# Reading a Minibinder Interface, One Mutation at a Time

The target is a DUF3168 domain-containing protein from Sandarakinorhabdus sp.

Target sequence: MSINVAVQAAVVAALIDLPGLTGVYDGPPSDAAAPYAVIGPDLVTDWSTKTEIGHAVRLVVTIWDDQPGAARLRGLVSAAQARLRALSGVHGGHRIVLVQMLRAGVAGPDAGWRPGSIEMRLFTHQQ

Starting binder sequence: SIILDLNKISDSDLILIAVKVASGLGYEPNEGVLDTIHDFVKNIDEDTISLDEFAKILKERLEKLNQ

A model of the two together, with the target as the first chain:
């Protein structure tokens, strides 16, 4: 399995049952009810050692909400961060060795939609 | 003291050991710390090393992150 597909599957598994989330998508959905999560973009670079093929994956997860205030979205971002920080195990032949949370935040609304983003790096070794 | 057989321990597990050692030294796994650990493990070429010597070398490299 490709590293991109493996990471996407791991993130979906971590977030699909997050209380209050209507869905998790791999790109902007055409018709989804708030609040929903979008996976991407991602950037893959080499993280190999002498003996193991490895990848460093920089990833953004965005939660979109339509509430007038940010309180619901901030709770979802916090809960999603906890799930994502705990990512581990083997996914599609790739072991998640380390997770580094880089930043998270909630922006102001635009056209009735407010984004909350989580940026992270995953470090993997192929099994 | 514990001896690490670097031909039997995967680089994944060696990196995890290094992260635990660094944490015990007061270094959180930020980008600089993780890059230091990865470079250390990637370039280690000994067959065995004691955990004490492993920790000593890693400590020396981490201390250079402050200047």
């Amino acid at each position: 399995m490709s590293i991109n597909v493996a990471v996407q599957a791991a993130v979906v598994a971590a977030l699909i049952d997050l209380p209050g989330l209507t869905g998790v998508y791999d790109g902007p959905p055409s018709d989804a009810a708030a609040p929903y999560a979008v996976i991407g973009p991602d950037l893959v670079t080499d993280w190999s050692t002498k003996t193991e093929i490895g990848h460093a994956v920089r990833l953004v997860v965005t939660i979109w909400d339509d509430q007038p205030g940010a309180a619901r979205l901030r709770g979802l971002v916090s809960a999603a961060q906890a799930r994502l920080r705990a990512l581990s195990g083997v996914h599609g032949g790739h072991r998640i060795v380390l997770v580094q949370m880089l930043r998270a935040g909630v922006a102001g609304p635009d056209a009735g939609w407010r984004p909350g983003s989580i940026e992270m790096r995953l470090f993997t070794h192929q099994q | 003291s514990i001896i690490l057989d670097l031909n039997k321990i995967s680089d994944s597990d060696l990196i995890l050991i290094a992260v635990k050692v660094a944490s015990g030294l007061g270094y959180e796994p930020n980008e600089g710390v993780l890059d230091t650990i990865h470079d250390f493990v990637k370039n280690i070429d000994e067959d065995t090393i004691s955990l004490d010597e492993f920790a000593k070398i890693l400590k020396e490299r981490l201390e250079k992150l402050n200047q």

All structures here are computer models, and whether each change helps or hurts binding is likewise a computed prediction that no experiment has checked.

## The middle of helix 2 and the start of helix 1

Does mutating the binder's Leu34 to Glu, in helix 2, reduce how well the binder is predicted to hold onto the target?

Result: Yes, the predicted hold is reduced, and the parent stays as it was. In the parent, Leu34 packs against the target's strand residues Gln100 and Phe123. The model cannot place Glu34 reliably, so its new contacts are unknown. A likely reason for the loss is that a charged side chain replaces a greasy one beside Phe123.

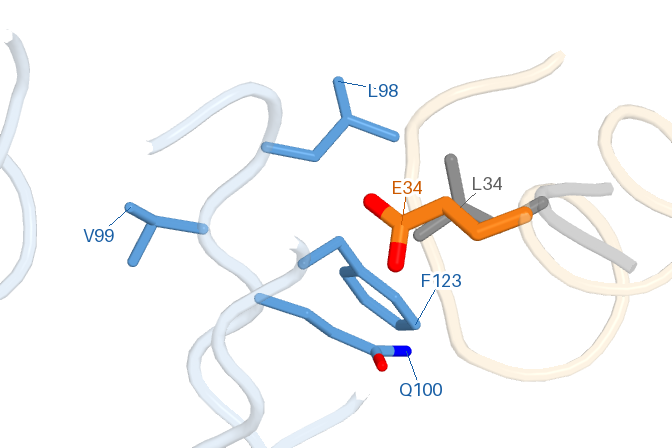
Close-up of Leu34 to Glu, with the old side chain in gray, the new one in orange and target residues Leu98, Val99, Gln100 and Phe123 in blue. The close-ups each come from a single predicted structure, whose polar contacts are dashed; the text goes by what most predictions agree on, which may be fewer bonds.

Does a mutant with Asp11 to Arg, in helix 1, and Lys42 to His, in helix 2, gain or lose predicted affinity compared with the parent?

Result: It loses predicted affinity, so neither mutation is kept. The parent's Asp11 hydrogen-bonds to Thr49 and Thr51 in a target loop, and its backbone bonds to Glu52. Lys42 only grazes Ser48 and Lys50. Neither new side chain has a trustworthy position. Losing Asp11's hydrogen bonds may be the cost, but the two mutations cannot be separated.

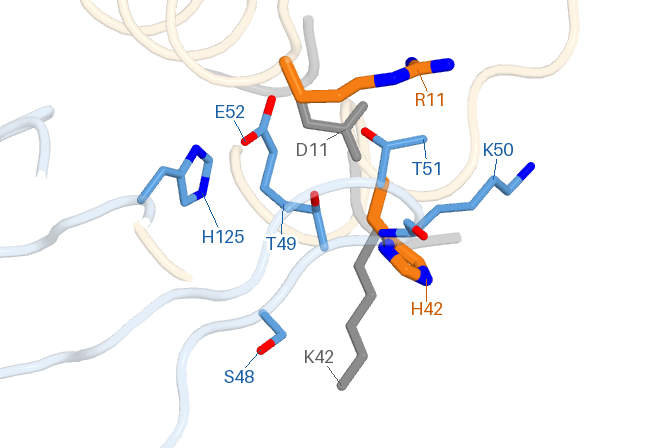
Close-up of Asp11 to Arg and Lys42 to His, with target residues Ser48, Thr49, Lys50, Thr51, Glu52 and His125.

## The loop between helices 1 and 2

True or false: mutating the binder's Pro29 to Leu, in the loop leading into helix 2, would boost its predicted affinity for the target.

Result: True, predicted affinity goes up, and Leu29 joins the parent. Pro29 makes only slight contact with the target's Gln100. Leu29 keeps that and also lightly touches Leu98. The added contact between two greasy side chains probably helps, though it is small.

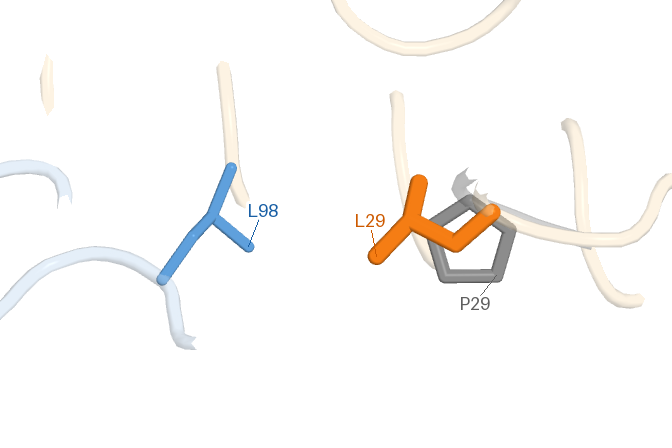
Close-up of Pro29 to Leu, with target residue Leu98.

Where does a mutant with Ile15 to Asp, in helix 1, and Asn30 to Phe, in the loop, stand relative to the parent in predicted binding?

Result: Far behind the parent, which is retained. Ile15 packs on the target's Trp47, while Asn30 lightly touches Gln100. The model is unsure where either replacement goes. Putting a negative charge where a greasy side chain meets Trp47 is a plausible cause, but Phe30 may share the blame.

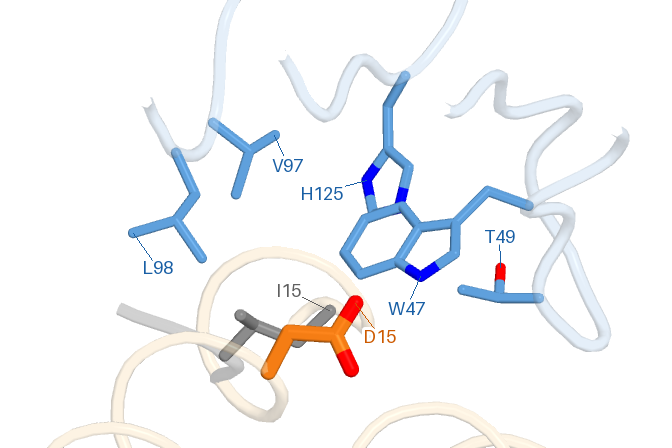
Close-up of Ile15 to Asp, with target residues Trp47, Thr49, Val97, Leu98 and His125.

Which better describes a mutant with Gly24 to Arg, at the end of helix 1, and Asn30 to Asp, in the loop: a stronger predicted binder than the parent, or a weaker one?

Result: Neither; it is predicted to bind about equally well, and the parent is unchanged. Position 24 has no lasting contact with the target before or after. Asp30 touches Gln100 as lightly as Asn30 did. With so little altered at the interface, a level result is unsurprising.

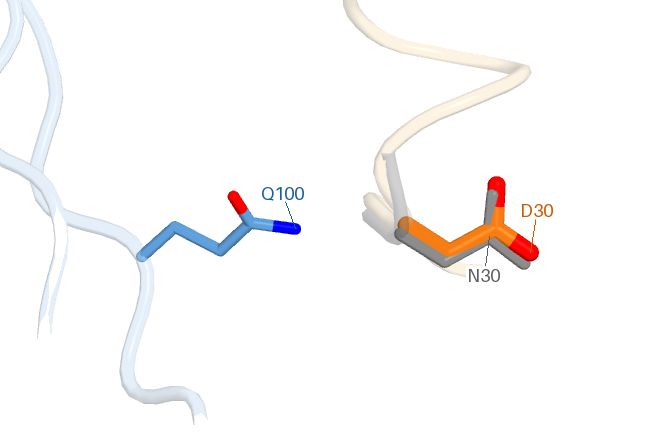
Close-up of Asn30 to Asp, with target residue Gln100.

If Leu34 to Glu were the only difference from the parent, which now carries Leu29, would predicted binding remain the same?

Result: Yes, it would remain about the same, and Leu34 stays in the parent. This time Glu34 has a clear position: it hydrogen-bonds to the target's Trp47 and still packs on Phe123, but gives up Gln100. Elsewhere, the binder's Ser12 loses its hydrogen bond to Glu52. These gains and losses may roughly cancel.

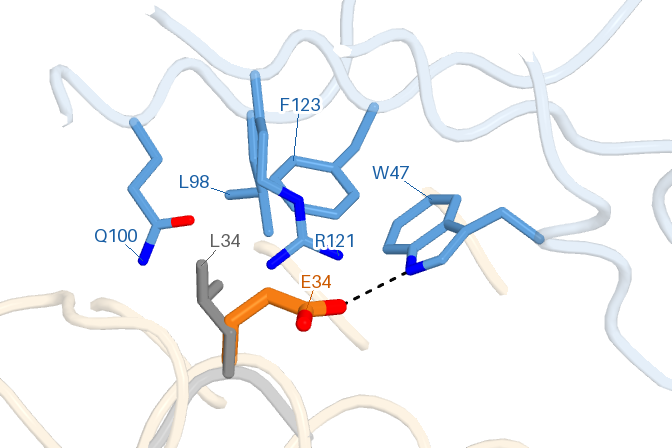
Close-up of Leu34 to Glu, with target residues Trp47, Leu98, Gln100, Arg121 and Phe123.

## Around the target's Trp47 to Glu52 loop

Do Asp11 to Lys and Lys42 to Asn, made together, reduce the predicted hold on the target?

Result: No, the predicted hold is essentially unaffected, and the parent remains. Asp11 bonds to Thr49 and Thr51 but sits near the like-charged Glu52. Lys11 loses those hydrogen bonds while still packing on Thr49 and Glu52. Asn42 adds packing on Thr49, and its side chain bonds to the backbone of Lys50. Ser12 loses its bond to Glu52. Easier charge pairing and Asn42's contacts may offset the losses.

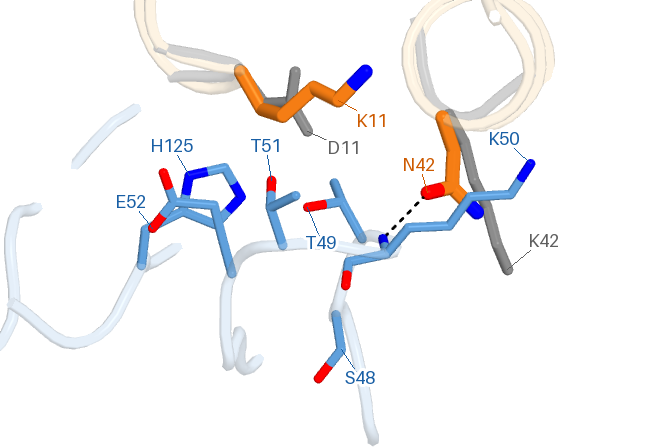
Close-up of Asp11 to Lys and Lys42 to Asn, with target residues Ser48, Thr49, Lys50, Thr51, Glu52 and His125.

Does a mutant combining Asn30 to Asp with Leu34 to Glu gain or lose predicted affinity relative to the parent?

Result: It gains predicted affinity, and both mutations enter the parent. The backbone of Asp30 now bonds to the target's Gln100. Glu34 bonds to Trp47 and keeps Phe123, as before, while the binder's Glu31 gains a salt bridge with Arg58. Ser12 again loses its bond to Glu52. On this same parent, Glu34 alone came out level, so the pairing seems to matter.

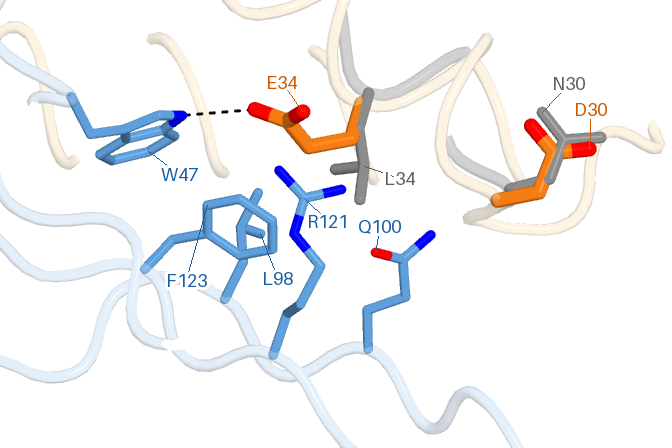
Close-up of Leu34 to Glu and Asn30 to Asp, with target residues Trp47, Leu98, Gln100, Arg121 and Phe123.

## Helix 3 and the connecting loops

True or false: mutating Phe54 to Met, in the binder's helix 3, would boost its predicted affinity for the target.

Result: True, predicted affinity goes up, and Met54 is carried forward. Yet neither Phe54 nor Met54 has a steady contact with the target. The interface offers no explanation; an effect on the binder's own packing is possible, but the contacts cannot show it.

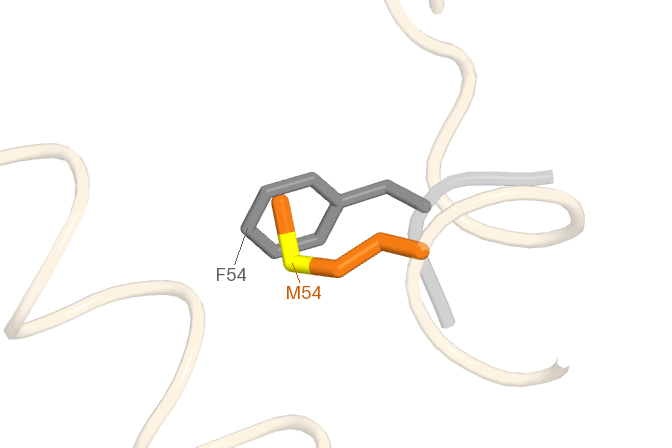
Close-up of Phe54 to Met, with no target residue close enough to be drawn.

Where does a mutant with Leu29 to Asp and Asp30 to Pro, neighbors in the loop, stand relative to the parent in predicted binding?

Result: Far behind, so Leu29 and Asp30 stay. Both positions lose their light contacts, Leu29's with Val99 and Gln100 and Asp30's with Gln100. Glu34 shifts from its Trp47 hydrogen bond to packing on Leu98 and Gln100. Asp35 takes over the salt bridge to Arg121 from Glu31, and Ser12 leaves Val97. Swapping greasy Leu29 for a charge may contribute, but the pair must be judged together.

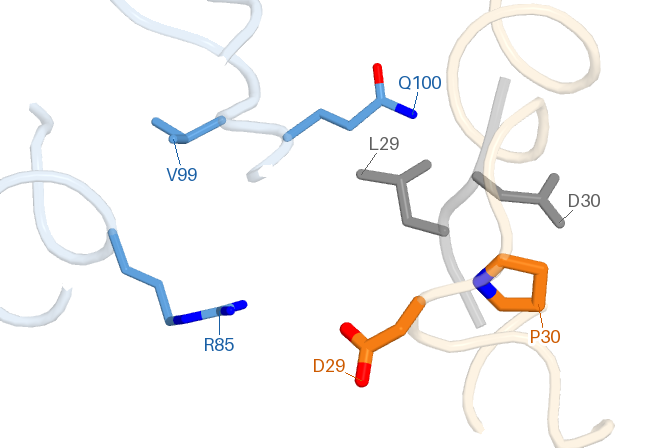
Close-up of Leu29 to Asp and Asp30 to Pro, with target residues Arg85, Val99 and Gln100.

Which better describes the Asp45 to Ile mutant, altered in the loop after helix 2: a stronger predicted binder than the parent, or a weaker one?

Result: A weaker one by prediction, so Asp45 is kept. Asp45 brushes the target's Lys50, and Ile45 has no steady contact at all. Ser12 also stops packing on Val97. The likeliest reason is the loss of a negative charge near a positive lysine.

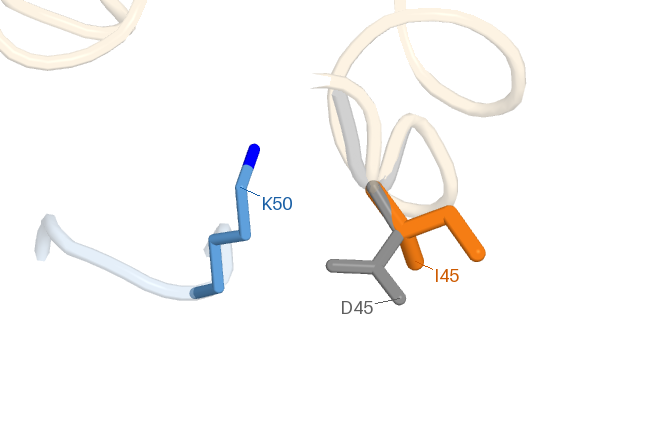
Close-up of Asp45 to Ile, with target residue Lys50.

## The helical face

If Asp11 to Gln and Lys42 to His were the only differences from the parent, would predicted binding remain the same?

Result: No, it would decrease sharply, and the parent is kept. Asp11 holds Thr49 and Thr51 by hydrogen bonds, while Lys42 lightly touches Ser48, Thr49 and Lys50. The replacements have no dependable placement. Gln is polar but uncharged, so the missing charge could matter; His42 could equally be responsible.

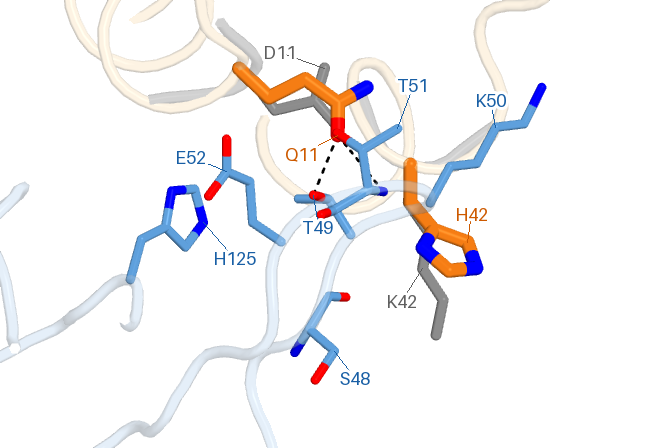
Close-up of Asp11 to Gln and Lys42 to His, with target residues Ser48, Thr49, Lys50, Thr51, Glu52 and His125.

Do Asp30 to Thr and Glu34 to Tyr together reduce the predicted hold on the target?

Result: Yes, the predicted hold is greatly reduced, and neither mutation is adopted. Thr30 still touches Gln100 lightly. Tyr34 gives up Glu34's hydrogen bond to Trp47 and its packing on Phe123, packing on Leu98 and Gln100 instead. Ser12 gains hydrogen bonds to Glu52, and Asp35 a salt bridge with Arg121, but these apparently do not compensate.

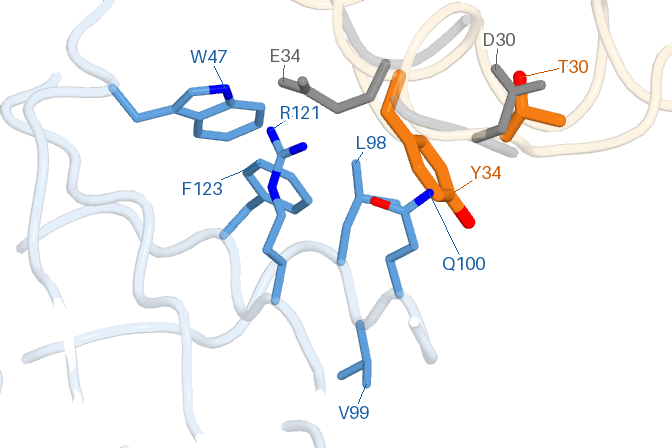
Close-up of Glu34 to Tyr and Asp30 to Thr, with target residues Trp47, Leu98, Val99, Gln100, Arg121 and Phe123.

Does a mutant with Leu16 to Ile, in helix 1, and Ile57 to Thr, in helix 3, gain or lose predicted affinity compared with the parent?

Result: It gains predicted affinity, and both mutations are carried forward. Ile16 packs on the target's Val97 just as Leu16 did, and position 57 has no steady target contact either way. The contacts therefore do not explain the gain or say which mutation supplies it.

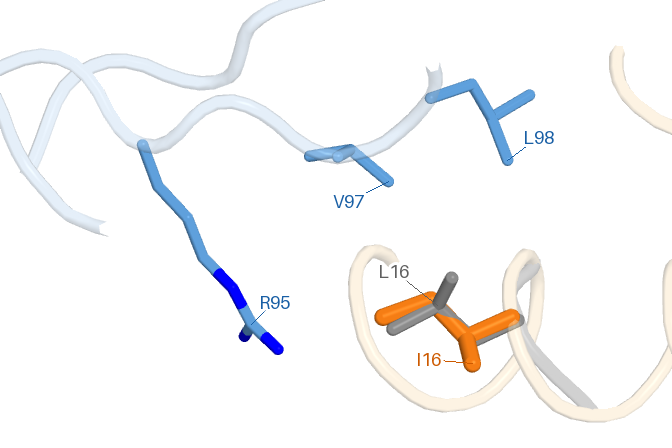
Close-up of Leu16 to Ile, with target residues Arg95, Val97 and Leu98.

True or false: Ser12 to His with Asp13 to Glu, side by side in helix 1, would boost the binder's predicted affinity.

Result: False; predicted affinity drops sharply, and the parent stands. His12 still packs on Arg95 and Val97 but loses Ser12's hydrogen bond to His125. Glu13 keeps the negative charge, yet loses Asp13's salt bridge with Arg95. Ile16 also leaves Val97. The lost polar contacts probably matter, with side-chain size a likely factor.

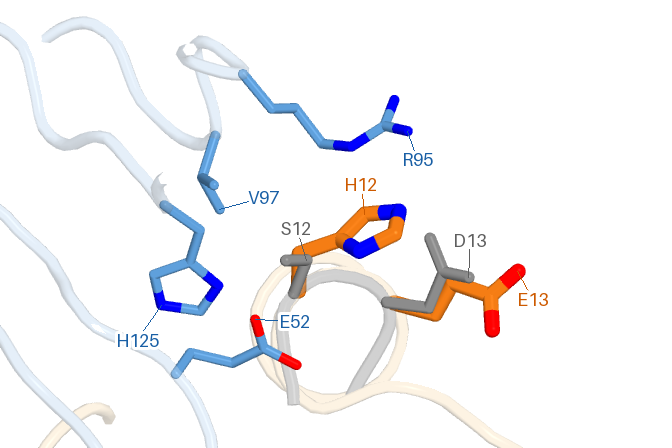
Close-up of Ser12 to His and Asp13 to Glu, with target residues Glu52, Arg95, Val97 and His125.

Where does the Asp11 to Glu mutant stand relative to the parent in predicted binding?

Result: Behind the parent, so Asp11 remains. Surprisingly, Glu11 keeps the hydrogen bonds to Thr49 and Thr51, and its side chain adds one to the backbone of Thr51. Glu31 also packs on Arg121. Against that, His38 loses its bond to the backbone of Ser48. That loss may contribute, but the contacts alone do not settle the matter.

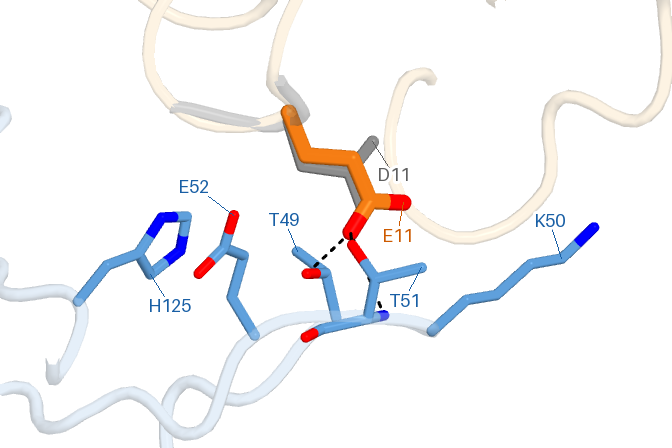
Close-up of Asp11 to Glu, with target residues Thr49, Lys50, Thr51, Glu52 and His125.

## What this target wants from a binder

The overall best design carries Leu16 to Ile, Pro29 to Leu, Asn30 to Asp, Leu34 to Glu, Phe54 to Met and Ile57 to Thr, and is predicted to bind far better than the start.

Final binder sequence: SIILDLNKISDSDLIIIAVKVASGLGYELDEGVEDTIHDFVKNIDEDTISLDEMAKTLKERLEKLNQ

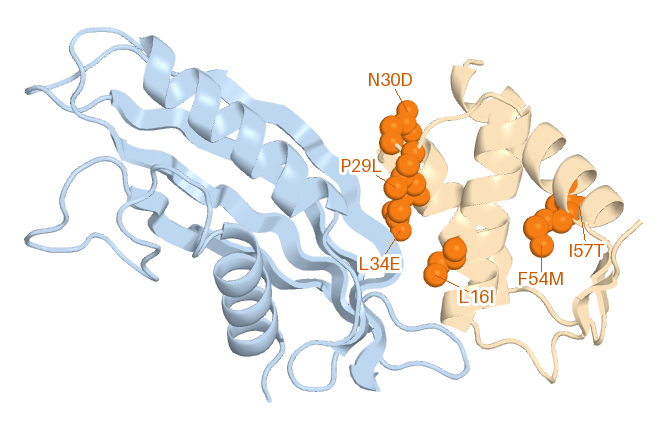
The whole final complex, with the target in pale blue, the binder in pale orange and the side chains that differ from the start as orange spheres.

The predictions favor a helix 1 that alternates polar and greasy contacts. Asp11 reaches Thr49 and Thr51; Glu in its place is predicted to be worse, Arg and Gln fared poorly alongside His42, and Lys merely held level alongside Asn42. Small Ser12 and short, acidic Asp13 suit His125 and Arg95, though their replacements were tried only together. Greasy side chains belong at 15, 16 and 19, facing Trp47, Val97 and Leu98; a charge at 15 looks risky, though it was tested only with Phe30.

In the loop, a greasy residue at 29 is favored. At 34, the value of Glu depends on its surroundings: worse in the starting design, level once Leu29 is present, and better with Asp30 added. Tyr34, tried with Thr30, is best avoided. An acidic residue at 45 suits nearby Lys50. His38, whose side chain bonds to the backbone of Trp47 and Ser48, was never varied, so keeping it is the cautious choice. The gains involving helix 3 remain unexplained by contacts.